The antibody Fv covered a mostly helical surface on a histidine kinase from Methylobacterium, where nonpolar side chains lay among arginines and glutamates. All structures and binding effects described here were model predictions, and experiments might show otherwise.

Target: MSVSDILNRACQSEGEEPAIVRLGHHAIELWRAAEEIGDPSLLAALRPLVEHIGRALARDVADEACMDDTLH

Starting Fv: VH: QVQLVQSGAEVKKPGASVKVSCKASGYTFIVSSMHWVRQAPGQGLEWMGYIGLDRGATSYHQNFKDRVTMTRDTSISTAYMELSRLRSDDTAVYYCARENLFFSAGDDKFIWGQGTTVTVSS VL: DIVMSQSPSSLSASVGDRVTITCKSSQSLDSYFDGNSYLAWYQQKPGKSPKLLIYWGSTLQSGVPDRFSGSGSGTDFTLTISSLQPEDFATYYCQQYYGLWTFGQGTKLEIK

Backbone model:
Amino acid sequence: MSVSDILNRACQSEGEEPAIVRLGHHAIELWRAAEEIGDPSLLAALRPLVEHIGRALARDVADEACMDDTLH
Amino acid sequence: QVQLVQSGAEVKKPGASVKVSCKASGYTFIVSSMHWVRQAPGQGLEWMGYIGLDRGATSYHQNFKDRVTMTRDTSISTAYMELSRLRSDDTAVYYCARENLFFSAGDDKFIWGQGTTVTVSS
Amino acid sequence: DIVMSQSPSSLSASVGDRVTITCKSSQSLDSYFDGNSYLAWYQQKPGKSPKLLIYWGSTLQSGVPDRFSGSGSGTDFTLTISSLQPEDFATYYCQQYYGLWTFGQGTKLEIK
């Protein structure tokens, strides 16, 4: 299961996404906004953060951080 | 596994334009960008710019900024690089390279297309 | 542009040799978050696209033999091949992706 697959799912039962999954969605939206701004210095500053969050999310795949009962 | 397949070789006259395509299998919603890099015969790798595949934002190297246009069509998972006002020193192999900012173990950080030879001659 | 200086420009070696190639950047490539560096190494054979060997300074790409290793930090980086094999004769490039991409000029590794 890829990081993209995890982020496309949502927890459905009594349902809260785990904090790391919420952080992943926010990192994507932060990157998207920064790209629309088009400031190379801003993108360079954000790249390490976005990549770090992606790695943290990938570690949680092995731990089944969220119920995988939906696919988006 | 993701593959990048580029359009075929092109022969052009000086002053013309060329548009190279790069089709990706497995295009996804994760943040990724398509970079374009060229390599003149016997020379090293020269970065030209990139396009963010999600939102289409571009950043071009100053050497190409007034001659290059990068676009993408997400419906067919294809990125494009168009270089105008060609001259003989634009003769090179043009590569697309996908950068994935959000990836898991087993995914590739960078994936390269096979290259497209563009020859500019009188 | 972040300048990448690669050395040597070429070298000759025999199968079984230990080989090192160095790369220097004009500014630090280190991440504040985790100590990784925004540096990659590629192998390129004639007529082929570059093949990723190492990213984040020292992380081995899946499927790449463990005789390849990357080390260094800050501005100084090294690619090491611990025991050269016949298929390793190629040109090698370093690349930074801290900012807008730049590449070293390449190192051609030839059979002695």
């Amino acid at each position: 299961m890829s990081v993209s697959d995890i982020l496309n799912r949502a927890c459905q039962s009594e349902g809260e996404e785990p904090a790391i999954v919420r952080l992943g969605h926010h990192a994507i939206e932060l990157w998207r906004a920064a790209e629309e701004i088009g400031d190379p210095s801003l993108l360079a500053a954000l790249r390490p953060l976005v990549e770090h969050i992606g790695r943290a999310l990938a570690r949680d795949v092995a731990d089944e951080a969220c119920m995988d009962d939906t696919l988006h | 596994q993701v593959q990048l397949v580029q359009s075929g070789a092109e022969v052009k006259k000086p002053g013309a334009s060329v548009k190279v395509s790069c089709k990706a299998s497995g295009y996804t919603f994760i943040v990724s960008s398509m970079h374009w890099v060229r390599q003149a015969p016997g020379q090293g790798l020269e970065w030209m710019g990139y396009i963010g595949l999600d939102r289409g934002a571009t950043s071009y190297h100053q050497n190409f900024k007034d001659r290059v246009t990068m676009t993408r069509d997400t419906s067919i998972s294809t990125a494009y690089m168009e270089l105008s006002r060609l001259r003989s020193d634009d003769t090179a192999v043009y590569y697309c390279a996908r950068e994935n900012l959000f990836f898991s173990a087993g995914d590739d950080k960078f994936i390269w297309g096979q290259g497209t030879t563009v020859t500019v001659s009188s | 542009d972040i300048v990448m200086s690669q050395s040597p420009s070429s070298l000759s070696a025999s199968v079984g040799d230990r080989v090192t190639i160095t790369c220097k950047s004009s500014q630090s490539l280190d991440s504040y978050f985790d100590g990784n560096s925004y540096l990659a190494w590629y192998q390129q054979k004639p007529g082929k696209s570059p093949k990723l060997l190492i990213y984040w300074g020292s992380t081995l790409q899946s499927g790449v033999p463990d005789r390849f290793s990357g080390s260094g930090s800050g501005t100084d980086f090294t690619l090491t091949i611990s025991s050269l094999q016949p298929e390793d004769f190629a040109t090698y490039y370093c690349q930074q992706y801290y900012g807008l991409w730049t590449f070293g000029q390449g190192t051609k590794l030839e059979i002695k």

Numbering runs sequentially along each chain. Antibody residues are labelled heavy or light, and unlabelled ones belong to the target. Each variant was built on the baseline, the best design up to that point, and compared with it.

Heavy Tyr50→Phe together with heavy Glu99→Arg was predicted to impair binding severely. Heavy Tyr50 had only grazed Glu35 and Leu43, whereas heavy Glu99, in CDR-H3, had formed a salt bridge with Arg47. The variant could not be placed reliably. Setting one arginine against another was a plausible cause, although the two mutations were not tested separately.

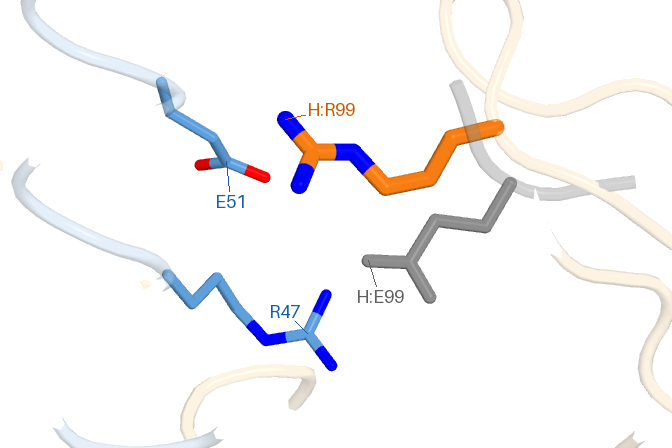
Heavy Glu99→Arg near Arg47 and Glu51, with the variant overlaid on the baseline pose, the old side chain gray, the new one orange and target residues blue. These views use one predicted model apiece and draw its polar contacts as dashes; the text goes by what most predictions agree on, which may be fewer bonds.

Heavy Val31→Leu left the Fv about as likely to bind, by the model. Both side chains at this CDR-H1 position rested against Ile28 and Trp31, so the extra carbon found no new partner. A salt bridge from heavy Arg55 to Glu29 disappeared, and valine was retained.

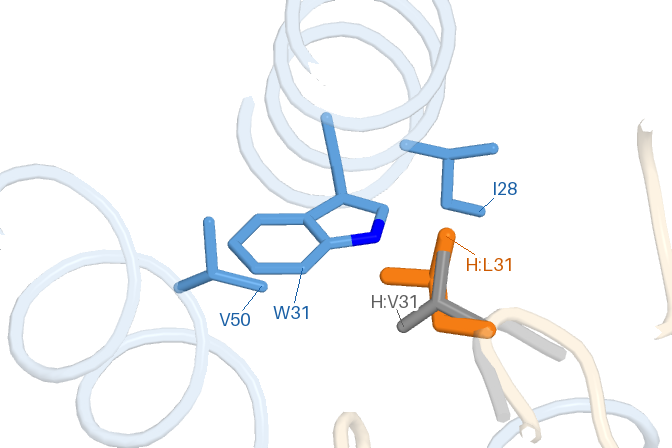
Heavy Val31→Leu beside Ile28, Trp31 and Val50.

With heavy Asp54→Leu, the model rated binding far less likely. The CDR-H2 aspartate had lain against Arg32 and paired with its charge. Leucine has a similar branched shape but no charge, which probably explained why no dependable binding arrangement emerged.

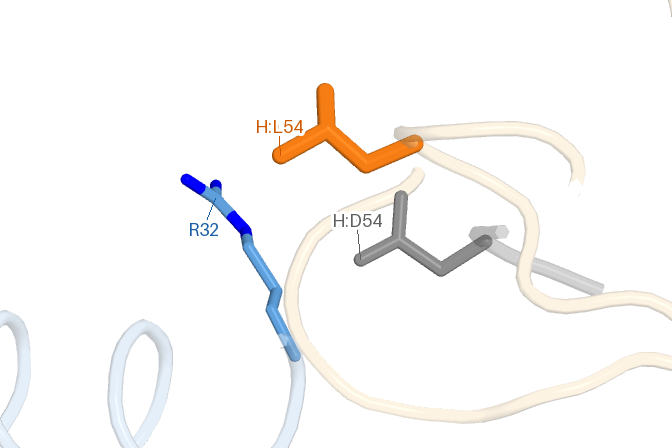
Heavy Asp54→Leu next to Arg32.

Heavy Phe102→Trp was predicted to improve binding and entered the baseline. The CDR-H3 phenylalanine had touched Val3, Leu7, Ile28, Val50 and Gly54. Tryptophan kept the last three, reached Gly24, Ala27 and Leu57, and hydrogen-bonded to the Val50 backbone. Glycine and alanine leave hollows on a helix, and the larger ring seemed to fill that space while supplying a donor that phenylalanine lacks. The gain came despite lost contacts between heavy Arg55 and Glu29 and between heavy Leu101 and Arg47.

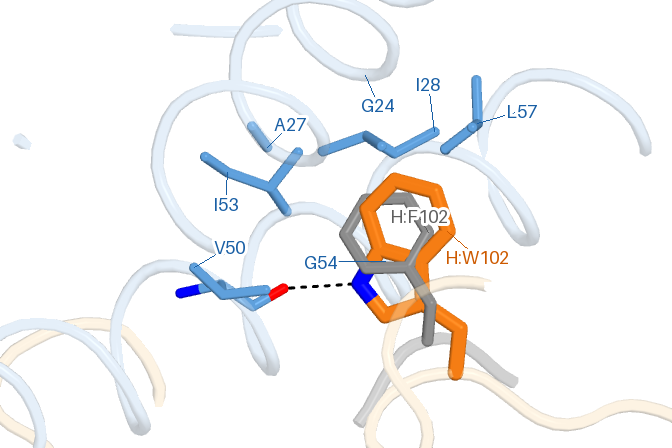
Heavy Phe102→Trp among Gly24, Ala27, Ile28, Val50, Gly54 and Leu57.

Combining heavy Tyr50→Asn with heavy Gly52→Asp made binding much less likely, by the model. Both original CDR-H2 residues had sat just within reach of Glu35, and the variant had no reliable placement. The new aspartate may have repelled Glu35 or crowded a spot suited to glycine, but losing the aromatic ring could also have mattered.

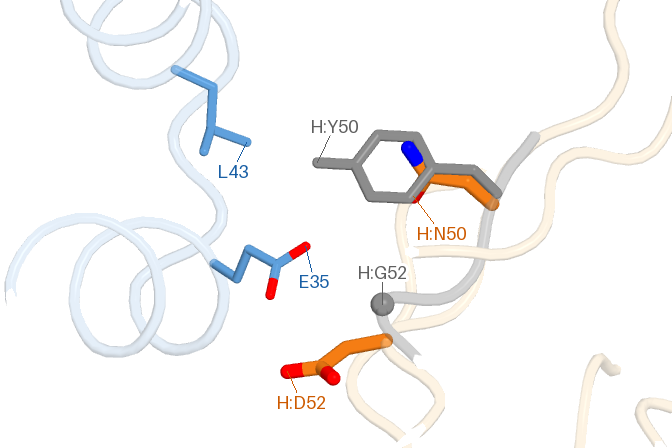
Heavy Tyr50→Asn and heavy Gly52→Asp near Glu35 and Leu43, overlaid on the baseline pose.

For heavy Leu101→Phe plus light Tyr98→Trp, the prediction was sharply impaired binding. The phenylalanine kept leucine's contacts with Trp31 and Glu51 and added Arg47, while the CDR-L3 tryptophan settled against Ala44, which tyrosine had only brushed. These contacts did not explain the loss.

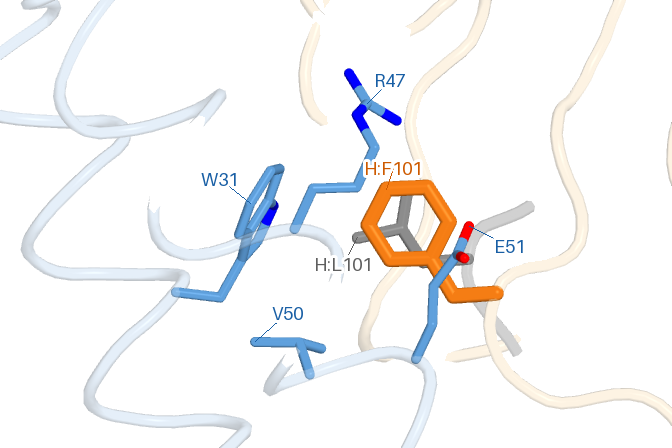
Heavy Leu101→Phe with Trp31, Arg47, Val50 and Glu51.

Light Trp56→Pro with light Tyr97→Lys was predicted to impair binding. In CDR-L2, proline gave up the tryptophan's packing against target Arg55. In CDR-L3, lysine preserved a backbone hydrogen bond to Arg47 but brought a positive charge close to it. Either change could have been responsible.

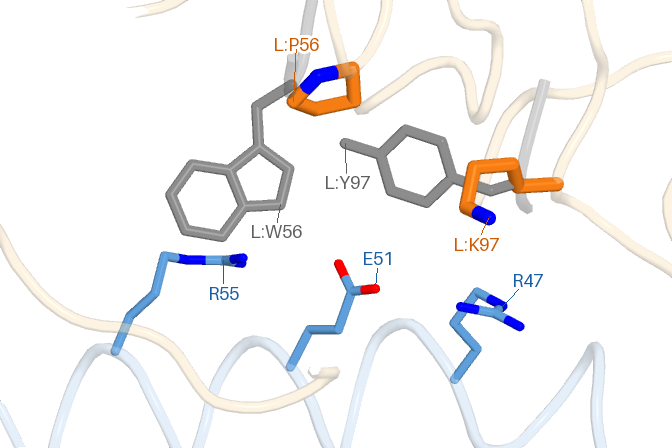
Light Trp56→Pro and light Tyr97→Lys near the target's Arg47, Glu51 and Arg55.

Heavy Glu99→Gln made the Fv less likely to bind, by the model. The salt bridge to Arg47 dwindled to a glancing contact, and light Tyr97 lost its backbone hydrogen bond to the same arginine. Since glutamine is nearly the size of glutamate, the result pointed to the value of the charge.

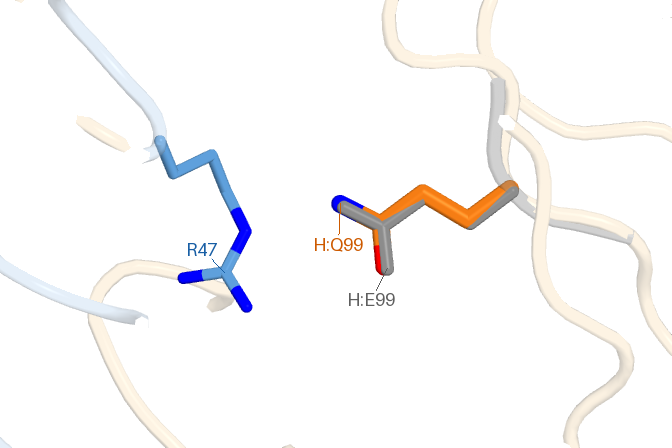
Heavy Glu99→Gln beside Arg47, with the baseline antibody overlaid on the variant's pose.

Heavy Glu99→Asp left predicted binding essentially unchanged. The shorter acid still paired with Arg47 and no longer sat close to the like-charged Glu51, while contacts elsewhere were both gained and lost. Glutamate stayed in the baseline, but charge appeared to matter more here than length.

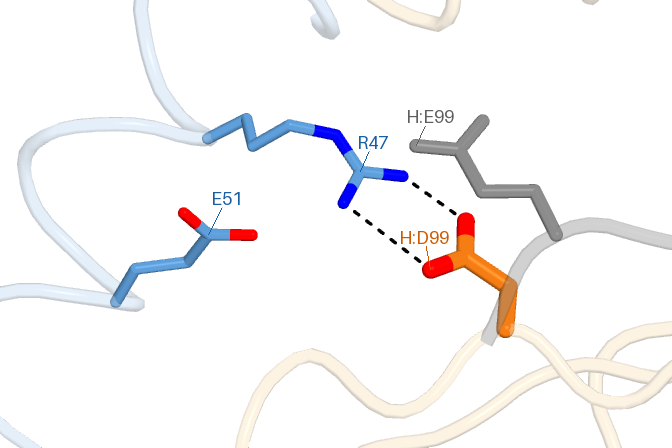
Heavy Glu99→Asp with Arg47 and Glu51.

The variant carrying heavy Asp54→Thr was far less likely to bind, by the model. Aspartate had bridged to Arg32, and with threonine no trustworthy complex was found. A small polar residue thus fared as poorly as leucine had, suggesting that polarity could not stand in for a negative charge.

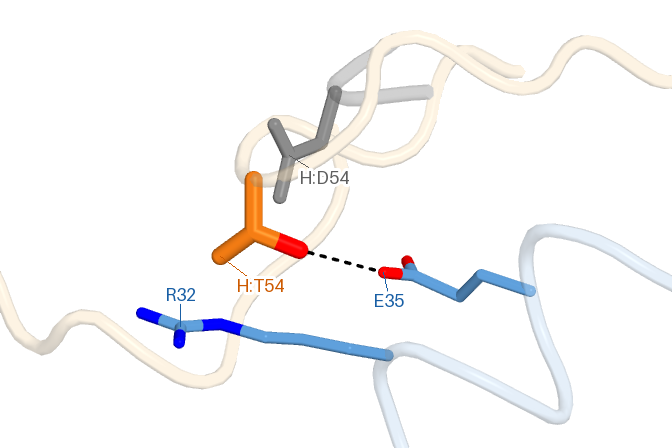
Heavy Asp54→Thr near Arg32 and Glu35.

Light Phe33→Leu was predicted to improve binding and was carried forward. This CDR-L1 position kept its packing against Pro48 and Leu49 but let go of His52. Next door, light Tyr32 gained contact with Pro48 and a hydrogen bond to the Ala45 backbone. The smaller side chain may have let the loop seat better, outweighing a new close approach between heavy Lys109 and Arg47.

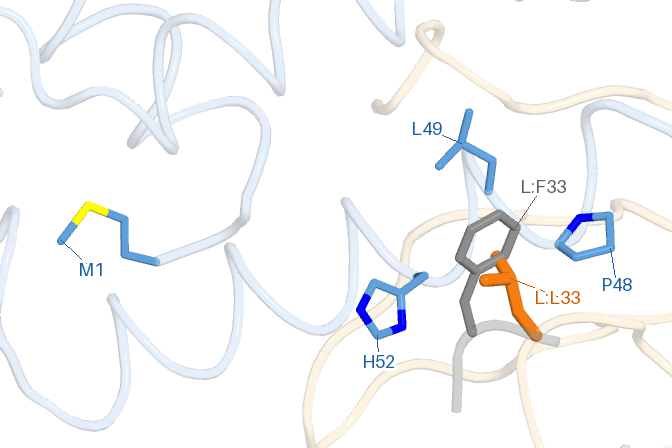
Light Phe33→Leu with Met1, Pro48, Leu49 and His52.

Heavy Arg55→Ser paired with light Tyr38→Asp made binding more likely, by the model, and both joined the baseline. The CDR-H2 arginine had held its positive charge near Arg32; serine kept contact without that repulsion and hydrogen-bonded to Glu35. The CDR-L1 tyrosine had lain against Arg47, Pro48 and Glu51, hydrogen-bonding to the last, whereas aspartate only skimmed Arg47. Heavy Lys109 also no longer sat close to Arg47. Both mutations made the Fv less positive near target arginines, which may have helped, but neither could be credited alone.

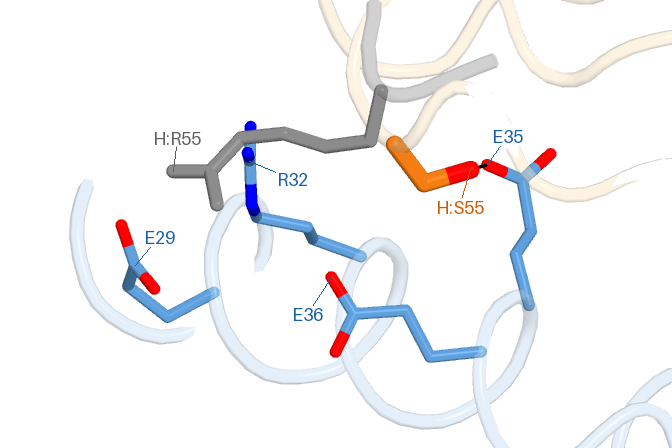
Heavy Arg55→Ser among Glu29, Arg32, Glu35 and Glu36.

Heavy Tyr50→Phe with heavy Leu101→Val was predicted to impair binding. Phenylalanine, like tyrosine, made only marginal contact with Glu35 and Leu43. Valine retained Trp31, Val50 and Glu51 but fell short of Arg47. Its reduced reach was a reasonable suspect, though the missing tyrosine hydroxyl could not be excluded.

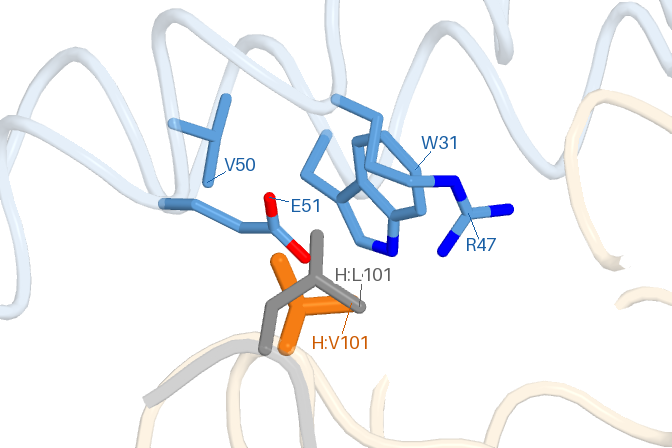
Heavy Leu101→Val beside Trp31, Arg47, Val50 and Glu51.

After heavy Asp54→Glu, the model judged the Fv less likely to bind. The salt bridge to Arg32 survived, but the packing against it did not. The setback was milder than those with leucine or threonine, suggesting that charge came first here and that the shorter acid fitted better.

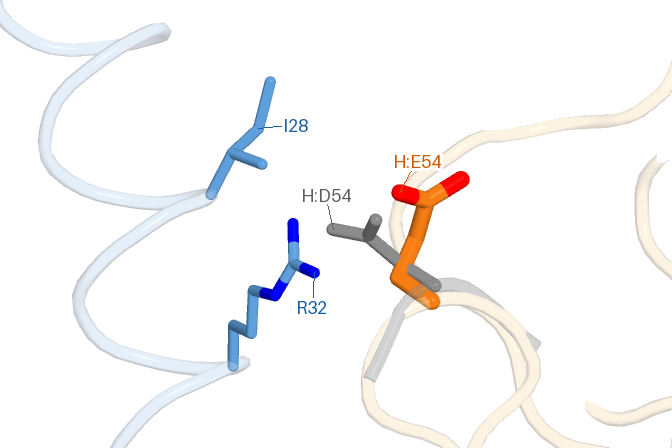
Heavy Asp54→Glu near Ile28 and Arg32.

Heavy Ile30→Thr was predicted to impair binding. The CDR-H1 isoleucine had touched both Ser4 and Ile28. Threonine added hydrogen bonding to Ser4 but lost Ile28, and those polar bonds, which compete with water, apparently did not repay the lost hydrophobic contact.

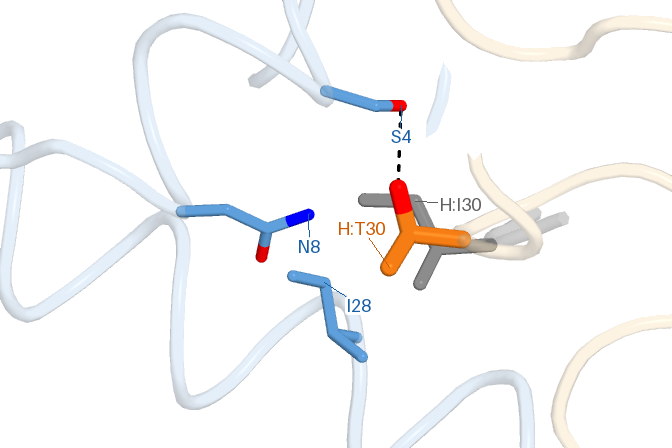
Heavy Ile30→Thr with Ser4, Asn8 and Ile28.

The best design overall carried heavy Arg55→Ser, heavy Phe102→Trp, light Phe33→Leu and light Tyr38→Asp. By the model, it was far more likely to bind than the starting Fv, and its interface was predicted with confidence.

Final Fv: VH: QVQLVQSGAEVKKPGASVKVSCKASGYTFIVSSMHWVRQAPGQGLEWMGYIGLDSGATSYHQNFKDRVTMTRDTSISTAYMELSRLRSDDTAVYYCARENLWFSAGDDKFIWGQGTTVTVSS VL: DIVMSQSPSSLSASVGDRVTITCKSSQSLDSYLDGNSDLAWYQQKPGKSPKLLIYWGSTLQSGVPDRFSGSGSGTDFTLTISSLQPEDFATYYCQQYYGLWTFGQGTKLEIK

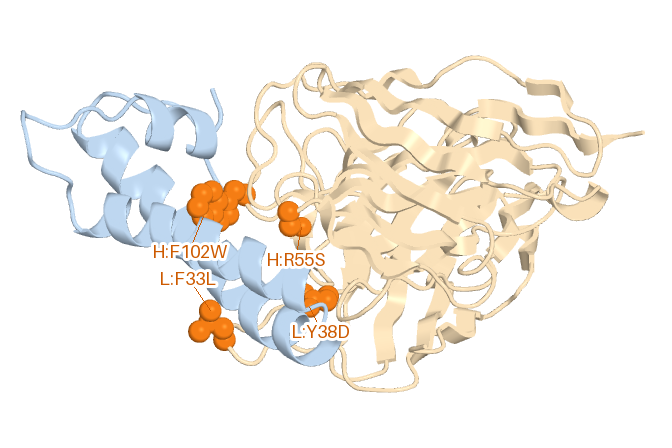
The final complex, with the target pale blue, the antibody pale orange and side chains that differ from the start as orange spheres.

For this target, the predictions favored a hydrophobic center flanked by acids facing arginines. The center was best served by tryptophan at heavy 102, against Gly24, Ala27, Ile28, Val50 and Gly54, with leucine at heavy 101 on Trp31 and isoleucine at heavy 30 on Ile28. Heavy 31 accepted valine or leucine. Arg32 preferred aspartate at heavy 54, while Arg47 accepted either acid at heavy 99. Leucine was favored over phenylalanine at light 33, beside Pro48, and serine at heavy 55 with aspartate at light 38 was favored as a pair. The best design also kept heavy Lys109 paired with Glu51 and light Trp56 against target Arg55.

The predictions argued against neutralizing heavy 54 or heavy 99, and against trading nonpolar packing at heavy 30 for hydrogen bonds. More tentatively, since the evidence came from paired mutations, they discouraged new positive charge near Arg47, an acid at heavy 52, and extra bulk at heavy 101 and light 98.